The target is a phage head completion protein from Cytophagales, possibly one domain of it: MLAYKLKYKIEVWEKVKTKNSIGSTTESEVLVAAVSADVQTTMGKVATNDDRVLFTTESTFIIRNYPLVTYNHFIRFNGDDYRILGIQPLPDGTGQIIKGVRNE
The binder is a helical minibinder of 92 residues, and its starting sequence is: NSYSSRLLFMALKSFLEELEEGDVDDAAQMEAAKNILDRLEKNASPREREVVRLVRELMKITDKEERAEKIREAIEMLDEVLREQEEEENNQ

In silico complex, binder last:
């Protein structure tokens, strides 16, 4: 049983490129999951190679195990899109941790 | 890009488990499931198509006990599909 309270809803989206009959490429977004999540958000500091500090909004999303979350997806939460930086299982195997970021 | 059939069926199983627990009944989760089913149907074998049909049917059921019975049936058939796919991969 997952130990976290999953009180928020998040969406997992895919960007899809489609060629039409004349070879032109269109880009669309396809919703591939809408799941309950625990969400912890901080304004993070990210050190660069030259010791500069960047401010970003970093969120940790905790969800049940779901196979269609990859680095080619993005998360939409409260109208904001997050790029996925990390996906790792919980130590007890009951779910997974997704680290997402958006720039301020 | 396309997902493998196995990955899509694993995602469908996750949806069914959430639906059985009662955590699913919002439009976004149903839309996501529909998108997975649409992708599966494009190249489905007869057995895979039967699973897709069963899941589409049960998504329309509002009575929890009736839906739970159909969910269990769908999961059983889905597990057979996943097992067969694993066997085919092992024969490569």
């Amino acid at each position: 049983m997952l130990a976290y309270k999953l009180k928020y809803k998040i969406e997992v989206w895919e960007k899809v490129k489609t060629k039409n009959s004349i070879g032109s490429t269109t880009e669309s977004e396809v919703l591939v999951a809408a799941v309950s999540a625990d969400v912890q958000t901080t304004m993070g500091k990210v050190a660069t190679n030259d010791d500069r500090v960047l401010f970003t909004t970093e969120s940790t999303f905790i969800i049940r195990n779901y196979p269609l979350v990859t680095y080619n997806h993005f998360i939409r939460f409260n109208g904001d899109d997050y790029r996925i930086l990390g996906i790792q299982p919980l130590p007890d195997g009951t779910g997974q941790i997704i680290k997402g970021v958006r720039n301020e | 890009n396309s997902y493998s059939s196995r990955l899509l069926f694993m995602a469908l199983k996750s949806f069914l488990e959430e639906l059985e627990e009662g955590d699913v009944d919002d439009a976004a989760q149903m839309e996501a499931a529909k998108n997975i089913l649409d992708r599966l149907e494009k190249n489905a074998s007869p057995r895979e198509r039967e699973v897709v049909r069963l899941v589409r049917e049960l998504m329309k059921i509002t009575d929890k006990e009736e839906r739970a019975e159909k969910i269990r049936e769908a999961i059983e058939m889905l597990d057979e599909v996943l097992r067969e796919q694993e066997e085919e991969e092992n024969n490569q």

Every structure and every outcome described here is computed, not measured, so the effects are plausible predictions that still await a test.

The target's site combines strand residues K9, E11 and L31 to S36 with loop residues L6, R64 to L68 and H73. It is largely greasy around L31 to V35 and P67 to L68, with positive charge at K9 and R64. In the starting design, the binder's helix 1 lies over the loop: L7, M10 and A11 touch P67, and S14 touches Y66. Helix 2 covers the strands, with A32 against L31, V32 and A33, and I36 reaches L68. Near the binder's N-terminus, Y3 hydrogen-bonds to the target's E14 and H73.

The first mutant carries M10Q in helix 1 and A32V in helix 2, and it shows a predicted gain, so both edits enter the working design. Q10 still touches the target's P67, and V32 meets the same L31, V32 and A33 as alanine did. Elsewhere, Y3 exchanges its hydrogen bonds to E14 and H73 for one to the backbone of L68, and S14 gains one to the backbone of N65. Valine's extra bulk probably suits the greasy strand residues, but the two edits are not separated.

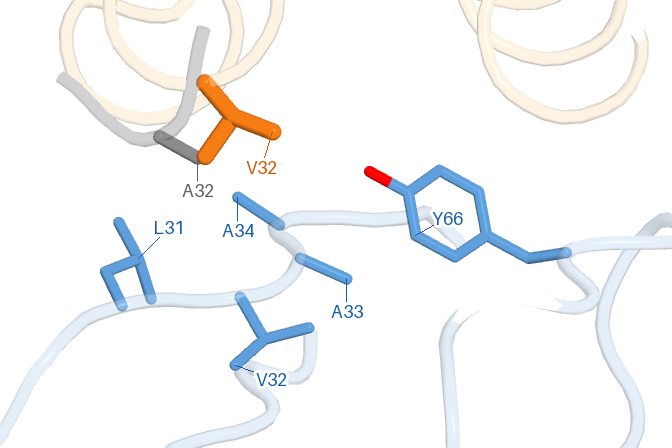
A close-up of A32V with the old side chain in gray, the new one in orange and target residues L31, V32, A33, A34 and Y66 in blue. The close-ups each come from a single predicted structure, whose polar contacts are dashed; the text counts only contacts that most of the models share.

A11V changes a helix 1 residue that touches the target's Y66 and L68. This mutant brings a large predicted loss and is dropped. With V11 the model no longer settles on a trustworthy placement of the binder, so its new contacts can't be read. A likely reason is size: alanine may fit where the larger valine does not.

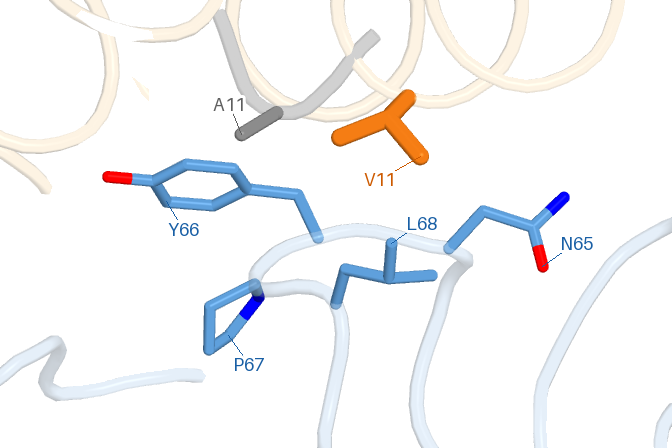
A close-up of A11V beside target residues N65, Y66, P67 and L68.

Y3H and L8M come together in the next mutant, and the modelled interaction gets weaker; the working design stays as it was. Y3 had touched L68 of the target and hydrogen-bonded to its backbone, while H3 holds no lasting contact. M8 still touches L68, as leucine did. New contacts from S14 to R64 and from Q29 to the backbone of A34 do not make up the difference. The lost tyrosine contacts may matter most, though the pair leaves that open.

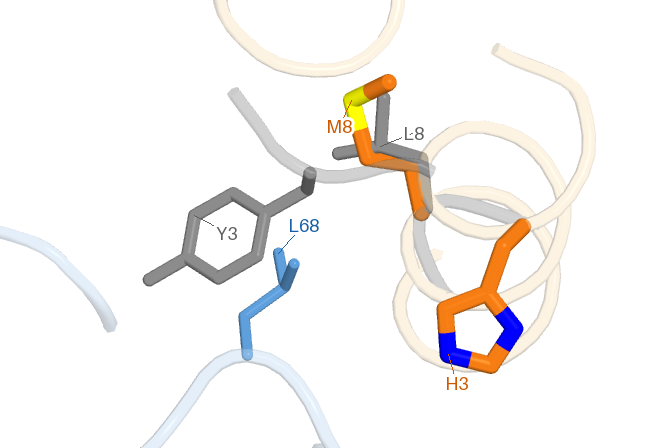
A close-up of Y3H and L8M, with the old binder laid onto the new pose, beside target residue L68.

E17W, in helix 1, gives a predicted loss and is not kept. Both glutamate and tryptophan only graze the target's R64, so the contacts do not explain the result. One possibility is that removing a negative charge close to a positive one costs something even without a firm contact.

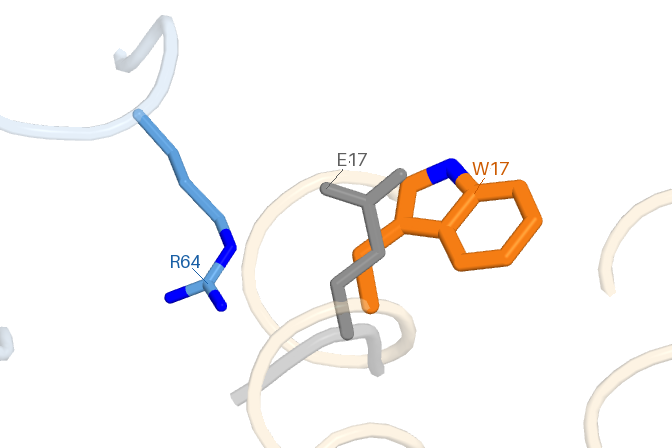
A close-up of E17W beside target residue R64.

A28Y, in helix 2, causes a large predicted loss, and A28 remains. The alanine sits close to the target's E11, L31 and A34 without pressing firmly on any of them. With Y28 the predicted arrangement becomes unreliable. Tyrosine is far larger than alanine, and there is probably too little space for it here.

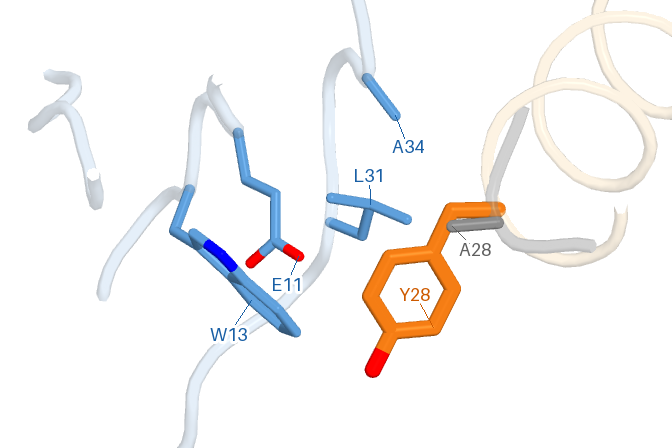
A close-up of A28Y beside target residues E11, W13, L31 and A34.

The mutant with E21D and V32A weakens the modelled interaction, and neither edit is carried forward. E21 had formed a salt bridge with the target's R64, which D21 does not keep. A32 touches the same three strand residues as V32, though with a smaller side chain. Y3 also swings back to E14 and H73, L8 loses L68, and S14 loses its hydrogen bond to the backbone of N65. Less greasy bulk and a missing salt bridge could both contribute, and nothing here divides the blame.

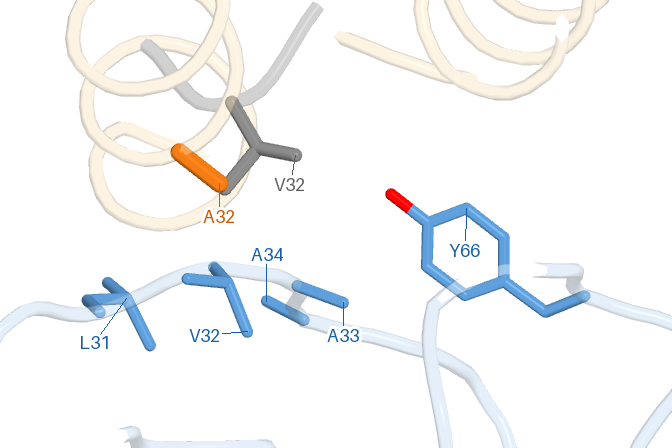
A close-up of V32A beside target residues L31, V32, A33, A34 and Y66.

L7Q, in helix 1, yields a predicted gain and joins the working design. The glutamine keeps the contact with the target's P67 that leucine had. Around it, Q10 now also touches N65, S14 touches R64, and Q29 hydrogen-bonds to the backbone of A34. It seems that this position does not need a purely greasy side chain, and a polar one may be more at ease if it is partly exposed to water.

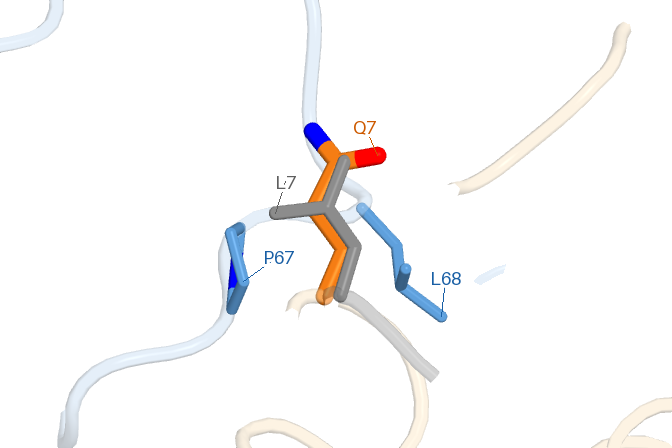
A close-up of L7Q beside target residues P67 and L68.

E17I and E18R, neighbors in helix 1, together produce a predicted loss, and the glutamates stay. In the working design both form salt bridges with the target's R64, and E18 also touches V35 and S36 and hydrogen-bonds to S36. I17 holds no lasting contact, and R18 only grazes A34. The likely cause is charge: one edit removes a negative partner for R64 and the other puts a second positive group near it.

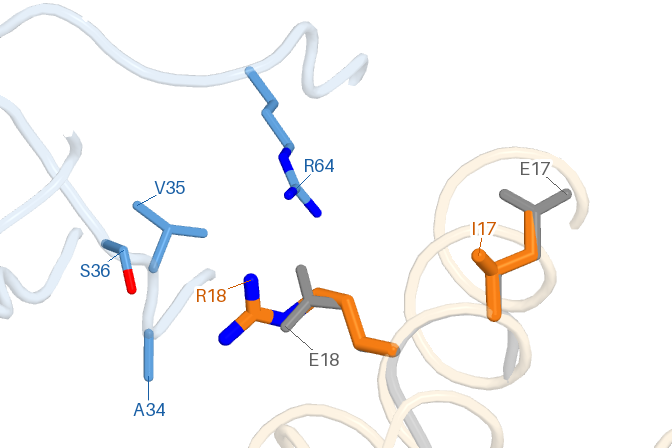
A close-up of E17I and E18R, with the old binder laid onto the new pose, beside target residues A34, V35, S36 and R64.

L8P replaces a helix 1 leucine that touches the target's L68. The predicted loss is large, and the edit is discarded. The model gives no dependable placement for this mutant. Proline usually disturbs the middle of a helix, so the damage may lie in the binder's own fold as much as in the contact.

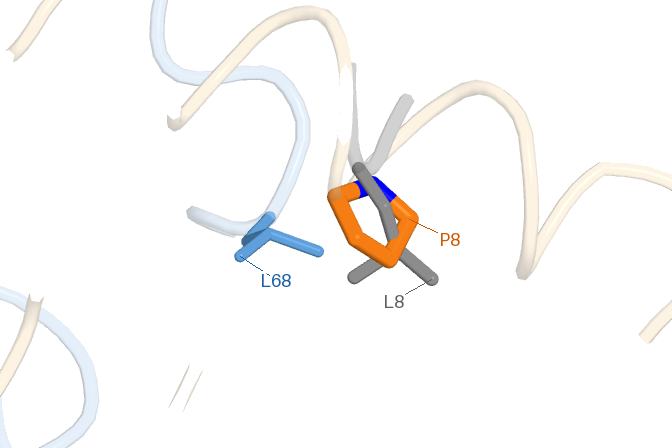
A close-up of L8P beside target residue L68.

Y3F and L8F form the next mutant, which suffers a large predicted loss and is set aside. Both original residues touch the target's L68, and Y3 also hydrogen-bonds to its backbone. Phenylalanine has no hydroxyl, so F3 cannot make that bond with its side chain, while F8 is bulkier than leucine. Either change could be at fault, and the predicted pose is too uncertain to show which.

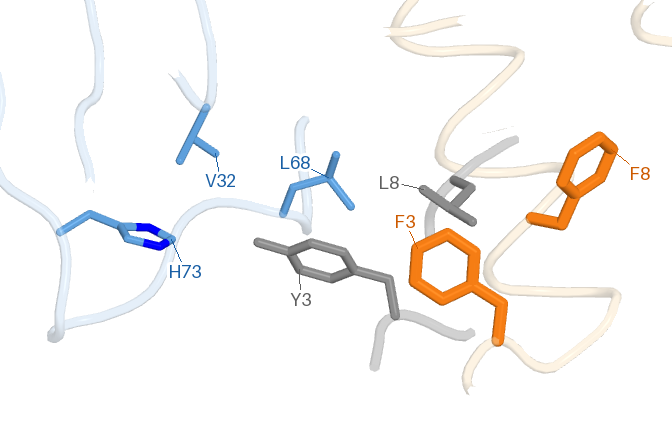
A close-up of Y3F and L8F, with the variant laid onto the earlier design's pose, beside target residues V32, L68 and H73.

L8M, E17W and E18Y are combined in one mutant, again with a large predicted loss, and the working design is unchanged. The edits touch the L68 contact and remove both acids that pair with the target's R64. No reliable pose emerges. Losing two negative charges beside R64 is a reasonable suspect, but the three edits cannot be told apart.

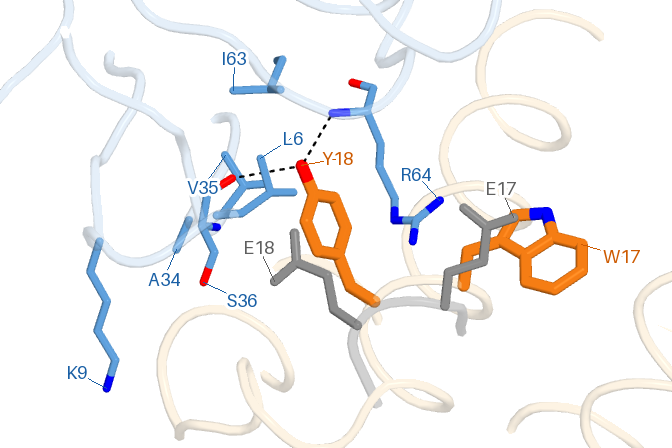
A close-up of E17W and E18Y beside target residues L6, K9, A34, V35, S36, I63 and R64.

E18W tests position 18 by itself, and the modelled interaction becomes much weaker, so E18 stays. Here the pose remains readable. W18 touches the target's V35, R64 and Y66, but the salt bridge with R64 and the hydrogen bonds to S36 are gone. Q7 also loses P67, and Y3 trades the backbone of L68 for H73. Aromatic surface apparently does not replace the missing charge.

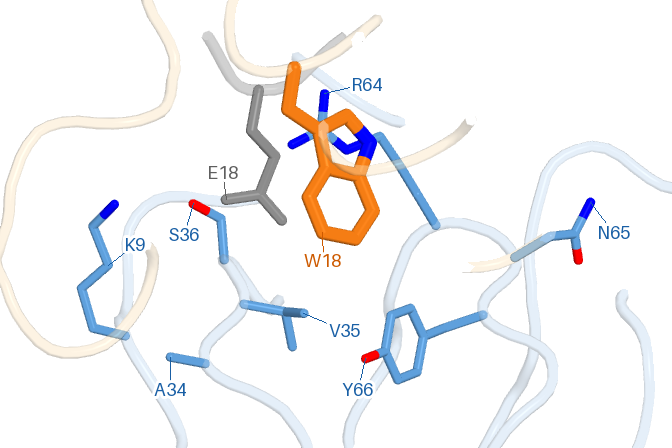
A close-up of E18W beside target residues K9, A34, V35, S36, R64, N65 and Y66.

E20Q in helix 1 and E31Q in helix 2 leave the prediction essentially level, and the working design is kept. None of the four side chains holds a lasting contact with the target, which fits the flat result. The E21 salt bridge with R64 and the Q29 hydrogen bond to the backbone of A34 disappear, yet with no clear predicted cost.

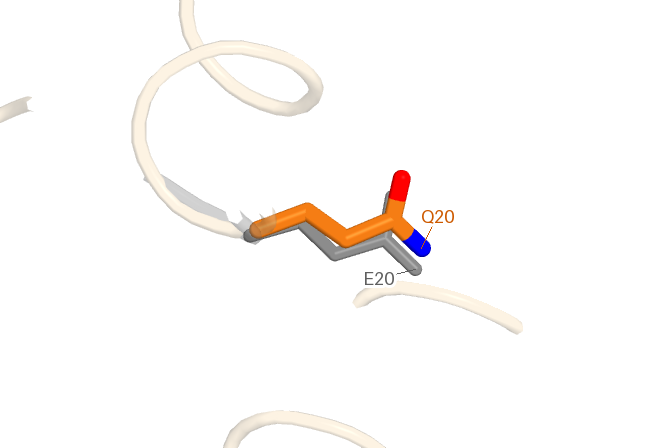
A close-up of E20Q, with no target residue close enough to be drawn.

E18D and E21D in helix 1, with R47K in helix 3, bring a predicted gain and become part of the working design. D18 and D21 both keep salt bridges with the target's R64, and D18 still hydrogen-bonds to the backbone of S36, though it no longer touches V35. K47, like R47, is away from the target. D23 and Q29 lose their hydrogen bonds to K9 and to the backbone of A34. Since the contacts shrink overall, they do not explain the gain, nor does the trio show which edit supplies it.

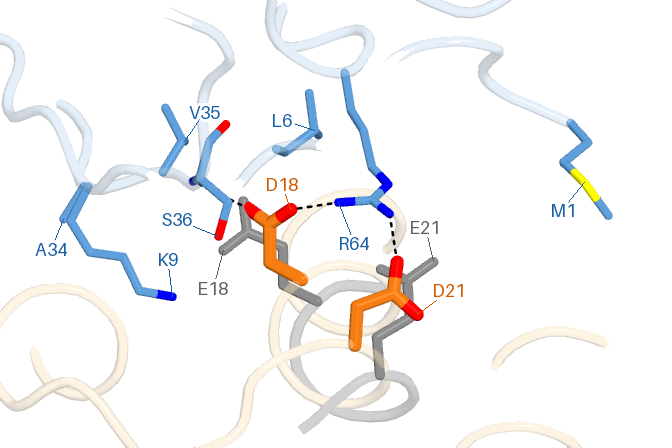
A close-up of E18D and E21D beside target residues M1, L6, K9, A34, V35, S36 and R64.

N43S, in helix 2, makes no clear predicted difference and is not adopted. Neither side chain has a lasting contact with the target, so an even result is unsurprising.

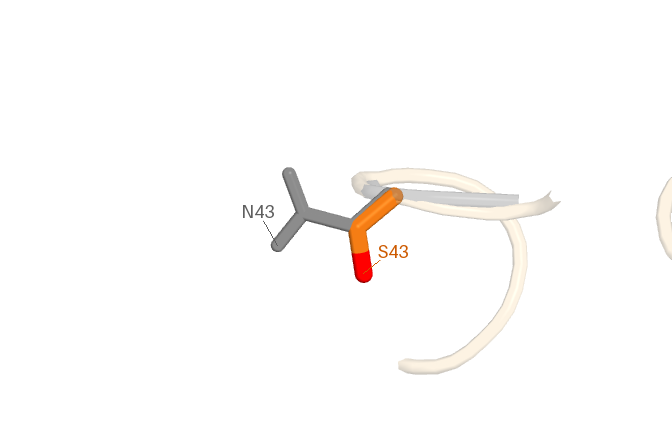
A close-up of N43S, with no target residue close enough to be drawn.

S14V, D18E and E31Q make up the last mutant, which shows a large predicted loss and is rejected. V14 touches the target's R64 and Y66 but gives up the side-chain hydrogen bond to the backbone of N65. E18 recovers V35 and keeps its salt bridge with R64, and Q31 stays out of contact. The loss of a polar group at position 14 is a plausible cause, though the edits are not isolated.

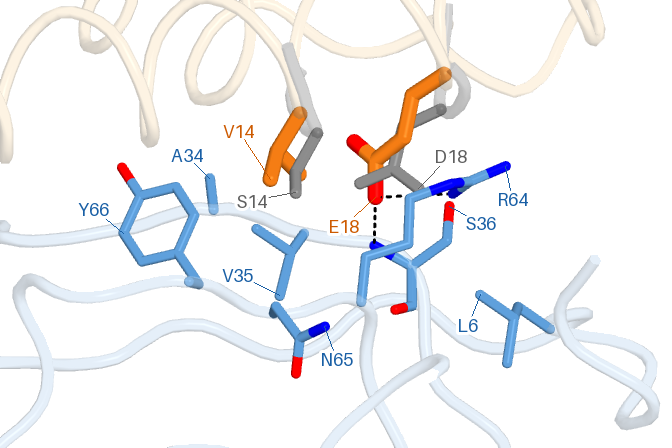
A close-up of S14V and D18E beside target residues L6, A34, V35, S36, R64, N65 and Y66.

The best design therefore carries M10Q, A32V, L7Q, E18D, E21D and R47K, with a large predicted gain over the start: NSYSSRQLFQALKSFLEDLEDGDVDDAAQMEVAKNILDRLEKNASPKEREVVRLVRELMKITDKEERAEKIREAIEMLDEVLREQEEEENNQ

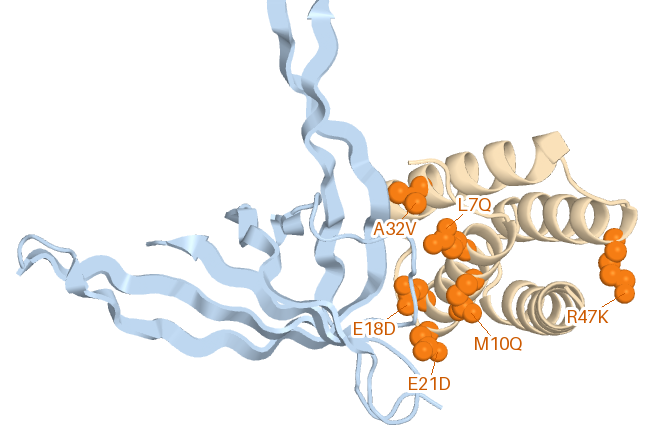
The whole final complex, with the target in pale blue, the binder in pale orange and the side chains that differ from the start as orange spheres.

For this target, the predictions favor a binder whose helix 1 sets acids against R64. Position 18 is the clearest case: tryptophan alone is costly there, while glutamate and aspartate both appear in working designs. Position 17 also favors glutamate over tryptophan, and position 21 can carry either acid. Near L68, Y3 and L8 look worth keeping. Proline at 8 is clearly disfavored, whereas the doubts about histidine or phenylalanine at 3, and methionine or phenylalanine at 8, come only from combined edits. Positions 11 and 28 favor alanine over the one larger side chain tried at each. Glutamine serves well at 7 against P67, and probably at 10. Valine at 32 suits the greasy strand residues, and serine at 14 seems useful for its hydrogen bond to the backbone of N65, but both rest on combined edits. What to avoid, then, is bulk at the two alanines, proline within helix 1, and the loss of negative charge facing R64.